Q: The starting design is a nanobody against the 30S ribosomal protein S16 of Streptococcus.

The target sequence is: MIEIHYLDAYKQERIQTFENKDAAILAFAGCLTLPDYYPVTSITQDGQALDYKGTIGDLYRYLQTLD

The nanobody sequence is: EVQLVESGGGVVQPGGSLRLSCAASGFTVSTNYMYWYRQAAGIERELIASIYPNGVTLYVDSVKGRFTISRDNSENTMYLQMNSLRAEDTGLYYCAKLRSLRPGRDYNATPENLVWGQGTLVTVSS

This is the structural model for those sequences.
């Protein structure tokens, strides 16, 4: 499971979950539109922290680098 | 069974320090999203600090620079070091973890999505 934690416009923590990386990639390619500038504070893959530093805007490219 | 047990609360004078502990069982602190909340009389629980699996820590402005959240993975325990305490810091302090979430959902990191300890009382009084 992919968990993405980010801060919204009010600096409140929000969480998007996905079954796997492919589901996340599909969502960010399509219907899930979040402002590119929202900072991502954490990503986990099956409970393991990933070393991502960036915003929503770079997630699509980053997720495609995962195994 | 998941359990969170807070300890370390007490009565201190303004300017004093306390260290709160949150002993966890049934899960691993270092792989979970962990939080400290507090509740003053007549007020809703307030998030004050967070620590994430990646080690990122977040603080609300009212405690930034005075409080430090940390964890000890060998003891499976989270801590809150509180320095330069003020009267407005008086309240019941809770540790919490983010509950197991379902995939394909959107959540807020709000009280309804957390698993809670019972709280430890901190009183700052001269």
């Amino acid at each position: 499971m992919i968990e993405i934690h980010y801060l919204d416009a009010y600096k409140q923590e929000r969480i998007q979950t996905f079954e796997n990386k492919d589901a996340a990639i599909l969502a960010f390619a399509g219907c899930l539109t979040l402002p590119d500038y929202y900072p991502v504070t954490s990503i986990t893959q099956d409970g393991q922290a990933l070393d991502y530093k960036g915003t929503i805007g770079d997630l699509y490219r980053y997720l495609q680098t995962l195994d | 069974e998941v359990q969170l047990v807070e300890s370390g609360g007490g009565v201190v004078q303004p300017g004093g320090s306390l260290r709160l502990s949150c002993a966890a069982s049934g899960f691993t602190v270092s792989t979970n999203y962990m939080y400290w909340y507090r509740q003053a009389a007549g007020i809703e629980r307030e998030l004050i600090a967070s620590i994430y699996p990646n080690g990122v820590t977040l603080y609300v402005d009212s405690v930034k620079g005075r409080f430090t959240i940390s964890r000890d993975n060998s003891e499976n325990t989270m801590y809150l070091q509180m320095n330069s305490l003020r009267a407005e810091d008086t309240g019941l302090y809770y540790c919490a973890k983010l509950r197991s979430l379902r995939p394909g959902r959107d959540y807020n990191a709000t009280p309804e999505n957390l698993v809670w300890g019972q709280g430890t009382l901190v009183t700052v009084s001269s």

How does it sit on the target?

A: Every structure and binding outcome here comes from computation rather than experiment. Numbering runs sequentially along each chain, without an antibody scheme.

The binder's CDR3 loop follows a target strand, making backbone hydrogen bonds with the target's Glu13, Ile15 and Thr17. Binder residues Leu98, Leu101 and Tyr107 gather around Ile15. From CDR1, Tyr33 lies against the target's His5, Ser42 and Thr44, and Tyr35 hydrogen-bonds to its Glu13. CDR2 meets the target's Glu13, Thr41, Ser42 and Thr44. This design is the first baseline, meaning the best so far, on which each round builds.

Q: The first round changes Tyr52 to Asp and Asn54 to Asp, both in CDR2. Does this variant bind more tightly than the baseline?

A: No, it is predicted to bind less tightly. Tyr52 hydrogen-bonds to the target's Glu13 and rests against its Thr41 and Ser42, while Asn54 bonds to the Thr41 backbone. The variant has no reliable pose. Added negative charge near Glu13 may be unfavorable, but neither replacement can be blamed alone.

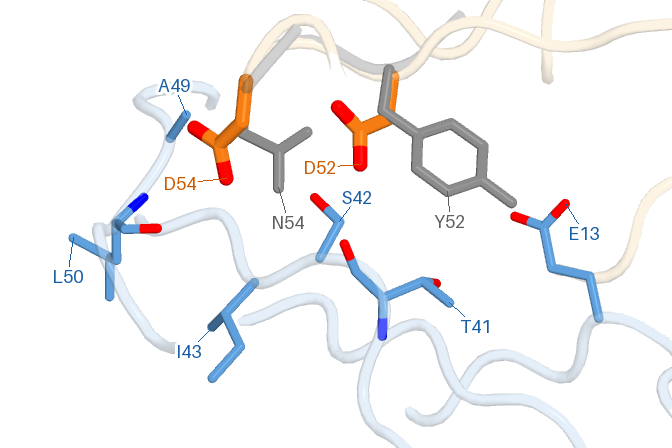
Tyr52 to Asp and Asn54 to Asp, laid onto the earlier pose, with old side chains gray, new ones orange, and target residues including Glu13, Thr41 and Ser42 blue. The close-ups each come from a single predicted structure, whose polar contacts are dashed; the text follows the consensus of the predictions, so the two can differ.

Q: True or false: Asp106 to Gln, in CDR3, would outperform the baseline.

A: True, it is predicted to bind better, and it becomes the baseline. A salt bridge with the target's Arg14 gives way to a hydrogen bond with its Gln16, and the binder's Asn108 stops packing against Arg14. The longer, neutral amide may suit this spot, though the contacts alone don't explain the gain.

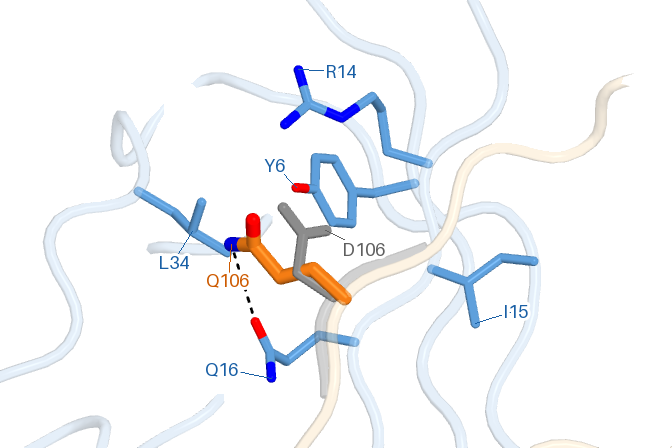
Asp106 to Gln, with target residues Arg14, Ile15 and Gln16.

Q: Does Asn54 to Phe bind more tightly or more loosely than this new baseline?

A: Far more loosely, by prediction. The Asn amide hydrogen-bonds to the backbone of the target's Thr41, which a phenyl ring cannot do. The variant cannot be placed with confidence, so the lost bond and the added bulk are both possible causes.

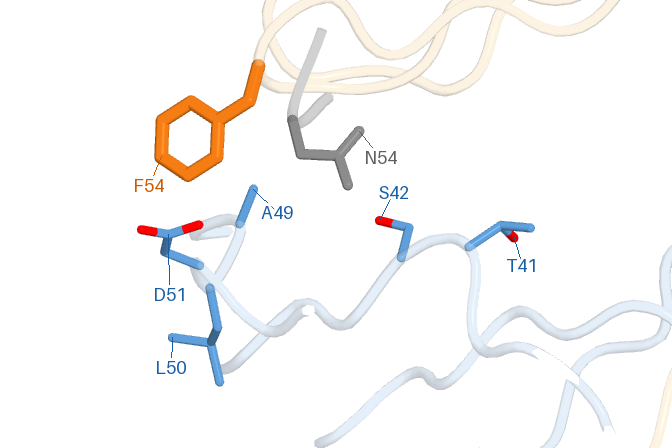
Asn54 to Phe, near the target's Thr41, Ser42 and Ala49.

Q: What is the expected outcome of Arg105 to Gly, in CDR3?

A: Probably unchanged binding, so the baseline keeps Arg. This residue holds the target's Gln16 and Thr17 through its own backbone, and Gly preserves those hydrogen bonds. The binder's Gln106 also gains packing against Gln16. The Arg side chain appears to contribute little.

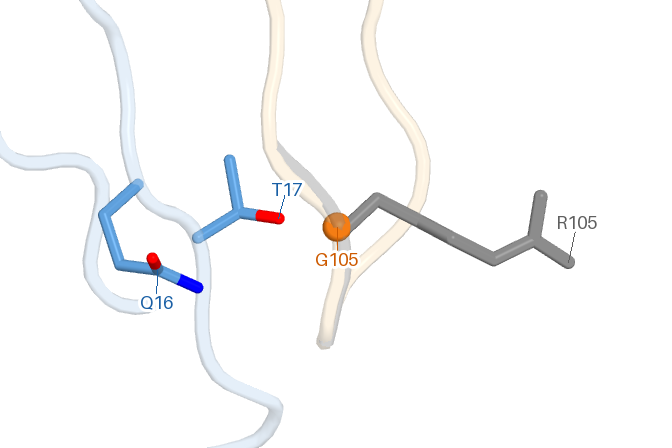
Arg105 to Gly, beside the target's Gln16 and Thr17.

Q: Does the neighboring replacement, Gly104 to Phe, sacrifice binding strength?

A: Yes, a great deal of predicted strength is lost. Gly104 makes backbone hydrogen bonds with the target's Thr17, and with Phe no dependable pose emerges. Glycine permits backbone angles and close approaches that other residues resist, and the loop may need that here.

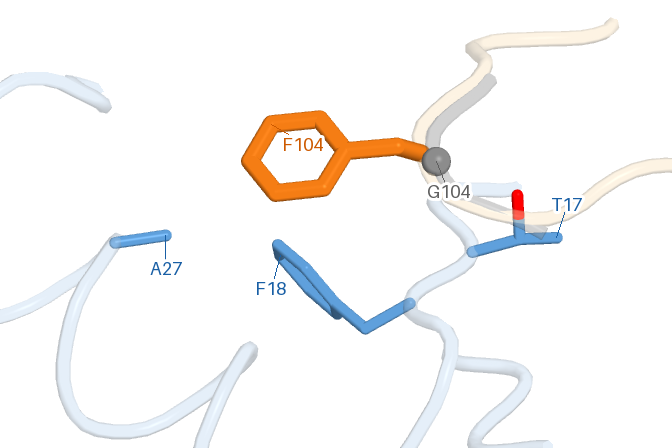
Gly104 to Phe, with target residues Thr17, Phe18 and Ala27.

Q: Does the Pro103 to Arg variant bind more tightly than the baseline?

A: No, it is computed to bind far less tightly. In CDR3, Pro103 nestles against the target's Met1, Phe18 and Glu19, where the strand ends. Arg might seem a partner for Glu19, but the variant's placement is uncertain. A long, flexible chain probably cannot stand in for the compact ring.

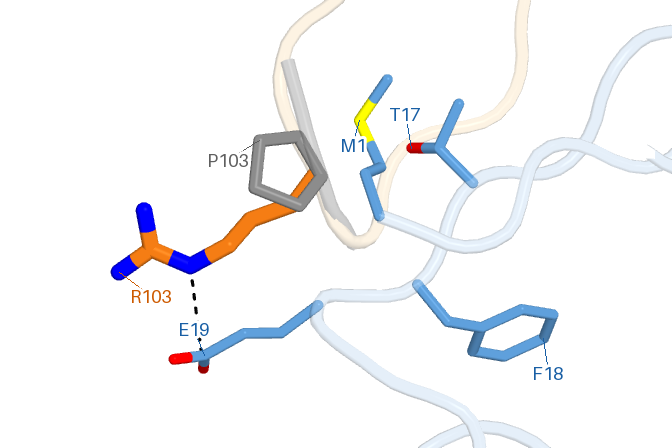
Pro103 to Arg, near the target's Met1, Phe18 and Glu19.

Q: True or false: Tyr52 to His in CDR2, together with Ala109 to Tyr in CDR3, would outperform the baseline.

A: False, the pair is predicted to underperform. His52 keeps a hydrogen bond to the target's Glu13 and adds one to its Ser42, but loses the packing that Tyr provides. Ala109 lies against Glu13 and pairs with its backbone, whereas Tyr109 only grazes it. The larger residue may disturb that pairing, although this round cannot separate the two effects.

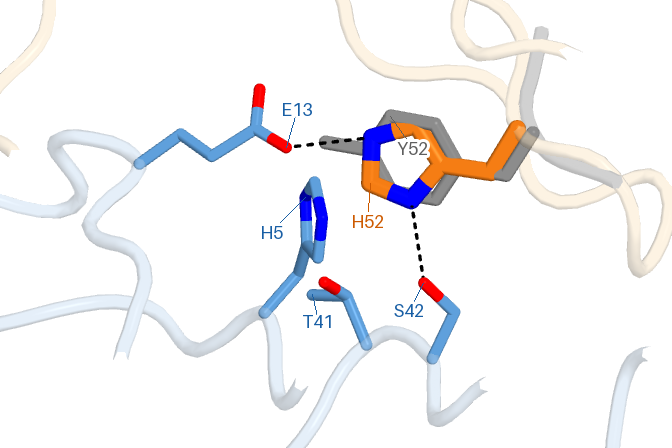
Tyr52 to His, with target residues Glu13, Thr41 and Ser42.

Q: With Pro103 to Tyr, is binding tighter or looser?

A: Much looser, the prediction says. The proline's fit against the target's Met1, Phe18 and Glu19 gives way to no trustworthy arrangement. An aromatic ring offers plenty of packing surface, so size or backbone shape seems to matter more.

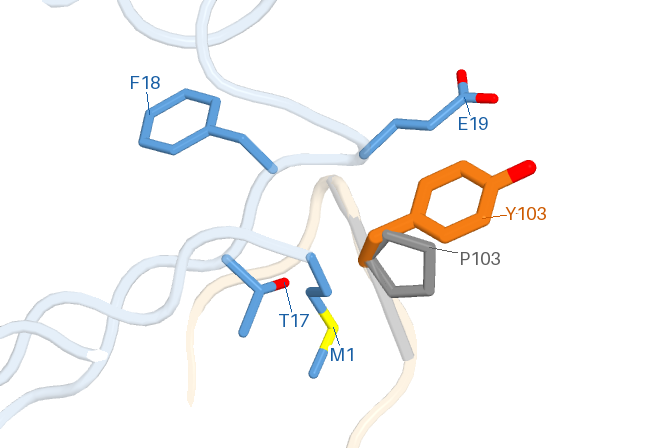
Pro103 to Tyr, beside the target's Met1, Phe18 and Glu19.

Q: What is expected from Asn108 to Glu, in CDR3?

A: Predicted binding stays about the same, and Asn remains in the baseline. Its hydrogen bond to the target's Arg14 becomes a salt bridge with added packing. The cost of drawing charged groups out of water may cancel their attraction.

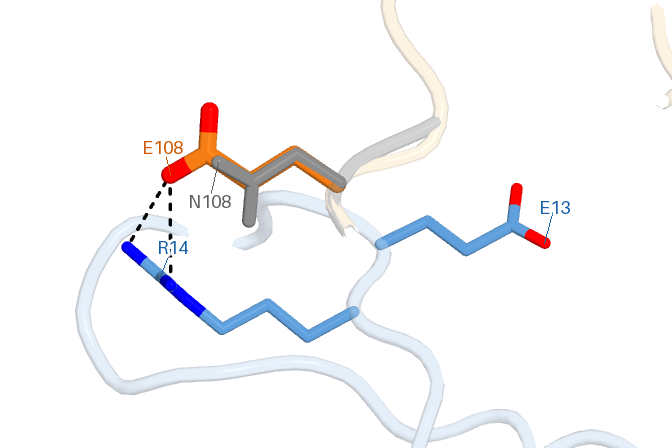
Asn108 to Glu, with the target's Glu13 and Arg14.

Q: Does Leu101 to Ile, also in CDR3, cost any binding strength?

A: Yes, modelled strength falls sharply. Leu101 sits against the target's Ile15 and Thr17, and the variant finds no convincing pose. Ile is similarly hydrophobic and the same size, but it branches closer to the backbone, which suggests that exact shape counts here.

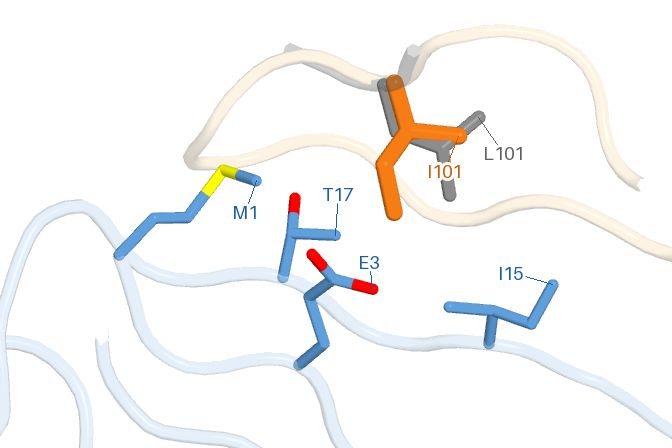
Leu101 to Ile, near target residues Glu3, Ile15 and Thr17.

Q: Does Pro103 to Asn give tighter binding than the baseline?

A: No, predicted binding is far weaker. Asn is nearer to proline in size, yet no reliable pose replaces the packing against the target's Met1, Phe18 and Glu19. Taken with Arg and Tyr, this points to proline's ring and its restraint on the backbone, since bulk alone hardly explains all three.

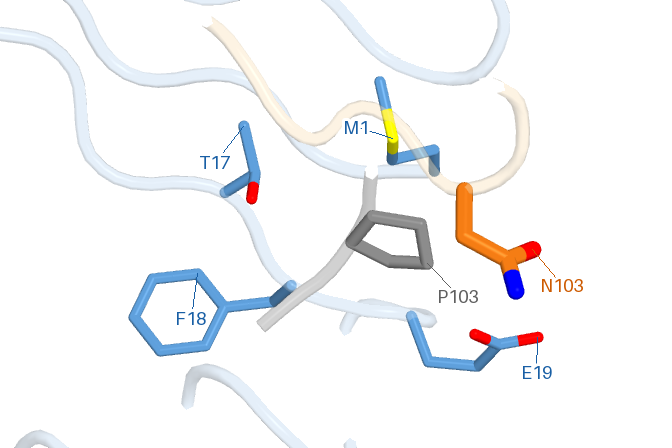
Pro103 to Asn, laid onto the earlier pose beside the target's Met1, Phe18 and Glu19.

Q: True or false: Leu101 to Trp would beat the baseline.

A: False, it is expected to bind far worse. The broad indole may not fit where Leu meets the target's Ile15 and Thr17, though the variant's pose is too uncertain to show a clash. As with Ile, hydrophobicity alone seems insufficient.

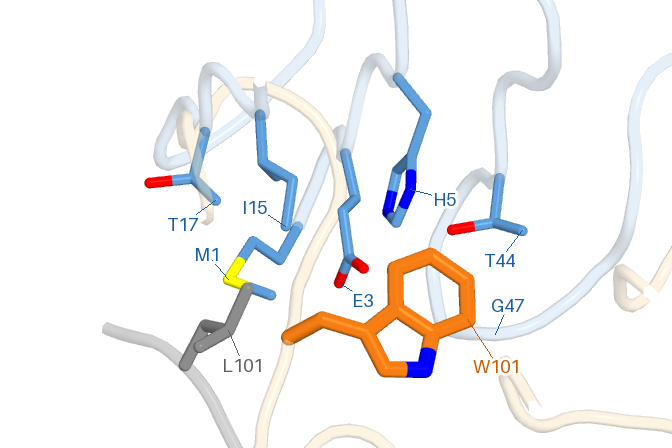
Leu101 to Trp, laid onto the earlier pose among the target's Glu3, His5, Ile15 and Thr17.

Q: Does Tyr107 to Ser, in CDR3, tighten or loosen binding?

A: It loosens predicted binding greatly. Tyr107 pairs its backbone with the target's Ile15 and covers both Ile15 and Thr17. Ser could in principle keep the backbone bond, but the variant has no dependable placement, suggesting that the ring's packing is needed.

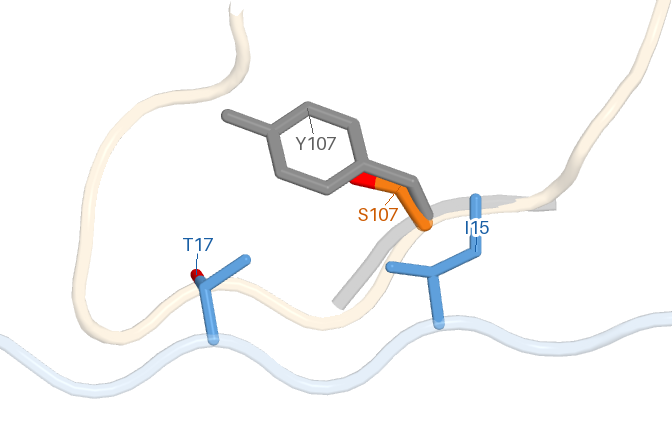
Tyr107 to Ser, with the target's Ile15 and Thr17.

Q: What outcome is expected for Tyr107 to Thr?

A: Probably much diminished binding, again without a credible pose. Thr has a methyl group that Ser lacks, but that is presumably too little to replace an aromatic ring across the target's Ile15 and Thr17.

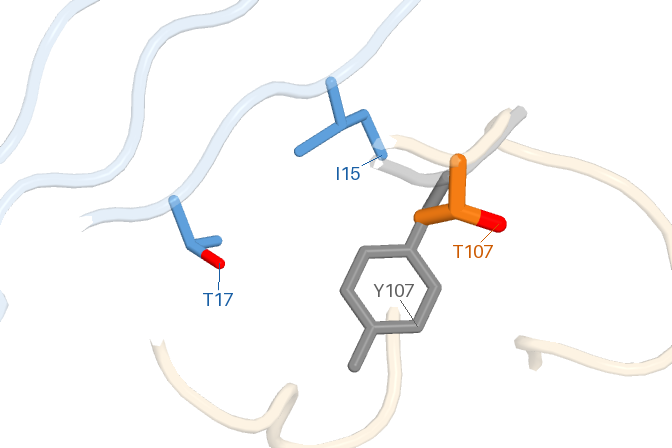
Tyr107 to Thr, beside target residues Ile15 and Thr17.

Q: Does Val56 to Asn, in CDR2, sacrifice binding strength?

A: No, predicted strength improves, and Asn56 joins Gln106 in the baseline. Val only brushes the target's Thr41, while Asn hydrogen-bonds to its backbone. The binder's Leu58 also settles against the target's Leu7, and Gln106 against the target's Gln16. Giving an available backbone group a polar partner plausibly helps.

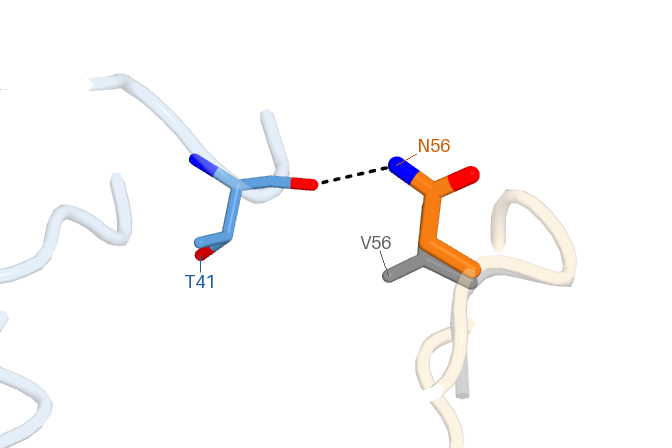
Val56 to Asn, next to the target's Thr41.

Q: With Tyr52 to Gly and Asn108 to Thr together, does the binder hold more tightly than that baseline?

A: Yes, it is predicted to bind more tightly, and both replacements are carried forward. Gly52 makes no steady target contact, giving up the tyrosine's hydrogen bond to the target's Glu13 and its packing on Glu13, Thr41 and Ser42. Asn108, which in this baseline only skims the target's Glu13, Arg14 and Ile15, becomes a Thr resting against the target's Gln12. The binder's Leu58 loses its packing against Leu7.

The new Thr contact may help, or Gly may let CDR2 relax, but neither is tested alone. Tyr52 is evidently dispensable in this setting, despite its contacts.

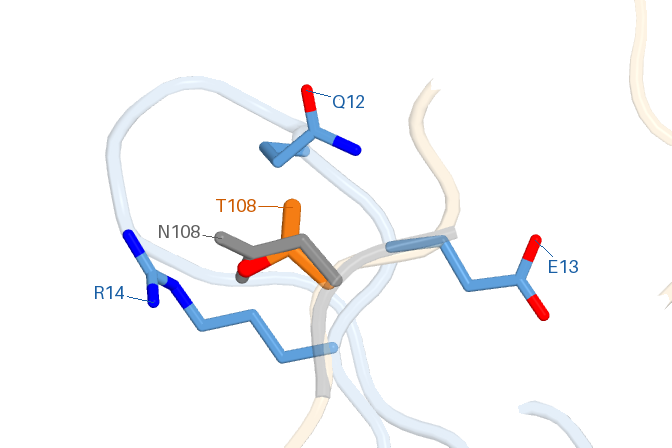
Asn108 to Thr, with target residues Gln12, Glu13 and Arg14.

Q: True or false: Asn56 to Asp would outperform the updated baseline.

A: False, it is predicted to underperform, so Asn stays. Asp trades the hydrogen bond to the target's Thr41 backbone for a salt bridge with the target's Lys53. Meanwhile, the binder's Gln106 switches its hydrogen bond from the target's Gln16 to its Tyr6. Unlike Asn, charged Asp has no side-chain hydrogen to donate, and the salt bridge may not repay the lost bond.

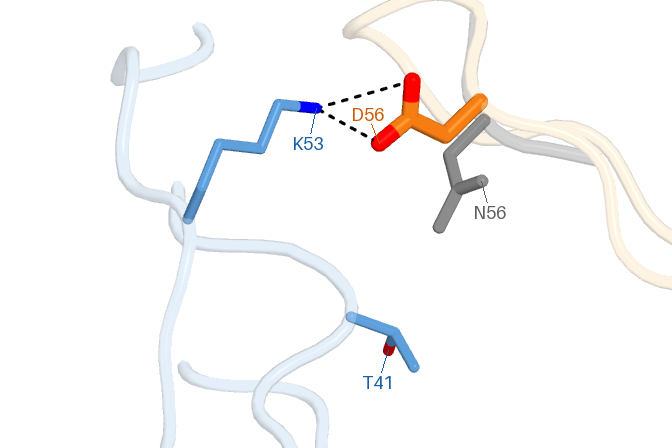
Asn56 to Asp, near the target's Thr41 and Lys53.

Q: Does Leu101 to Arg bind more tightly or more loosely than the baseline?

A: Far more loosely, according to the prediction, and no reliable pose is found. Arg brings length and charge to the spot where Leu packs against the target's Ile15 and Thr17. Together with Ile and Trp, it suggests a need for leucine's particular nonpolar shape.

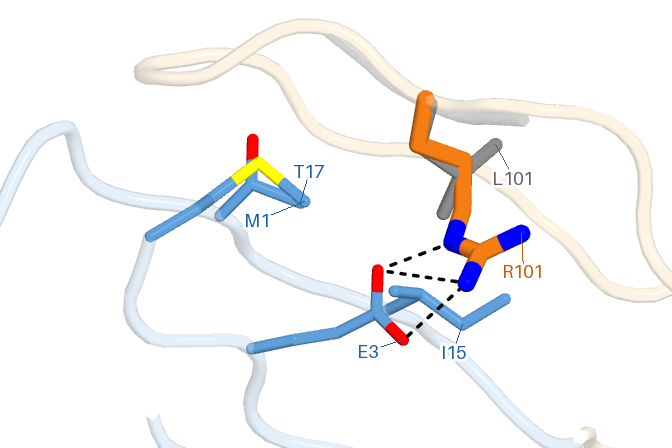
Leu101 to Arg, with the target's Glu3, Ile15 and Thr17.

Q: Which design is best overall?

A: The one carrying Tyr52 to Gly, Val56 to Asn, Asp106 to Gln and Asn108 to Thr. It is predicted to bind far better than the starting design, with moderate confidence in the modelled interface.

Its sequence is: EVQLVESGGGVVQPGGSLRLSCAASGFTVSTNYMYWYRQAAGIERELIASIGPNGNTLYVDSVKGRFTISRDNSENTMYLQMNSLRAEDTGLYYCAKLRSLRPGRQYTATPENLVWGQGTLVTVSS

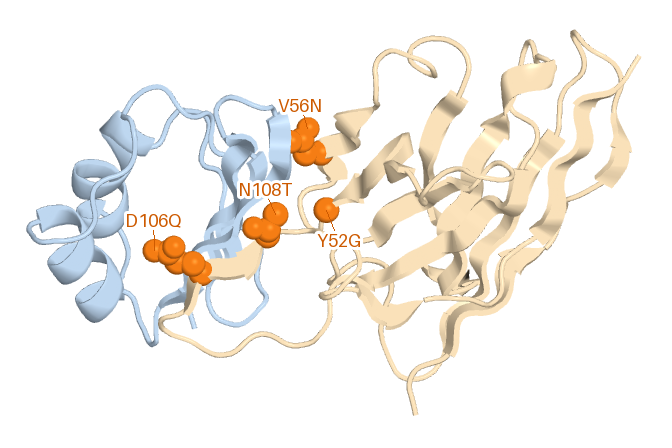
The whole final complex, with the target pale blue, the binder pale orange and the side chains that differ from the start as orange spheres.

Q: What does this target want from a binder?

A: The predictions favor a CDR3 that pairs its backbone with the target strand from Glu13 to Thr17. That pairing appears to rely on the binder's Leu101 for nonpolar fit, Pro103 for rigidity, Gly104 for backbone freedom and Tyr107 for broad packing. Every replacement tried at those positions causes a large predicted loss. A small Ala at binder position 109 also looks preferable, though that evidence comes from a paired change, while position 105 can do without its side chain.

Around that core, the predictions favor neutral polar side chains on the binder: Asn54 and Asn56 for the target's Thr41 backbone, and Gln106 for its Gln16. Thr108 is favored in combination with Gly52. The binder's Tyr33, Tyr35, Pro53 and Leu98 keep their contacts but are never varied.

The predictions argue against adding bulk at binder positions 54, 101, 103 or 104, and against shrinking position 107 to a small polar residue. They also give no reason to chase salt bridges, since those at positions 56, 106 and 108 do no better than a neutral amide in the same place.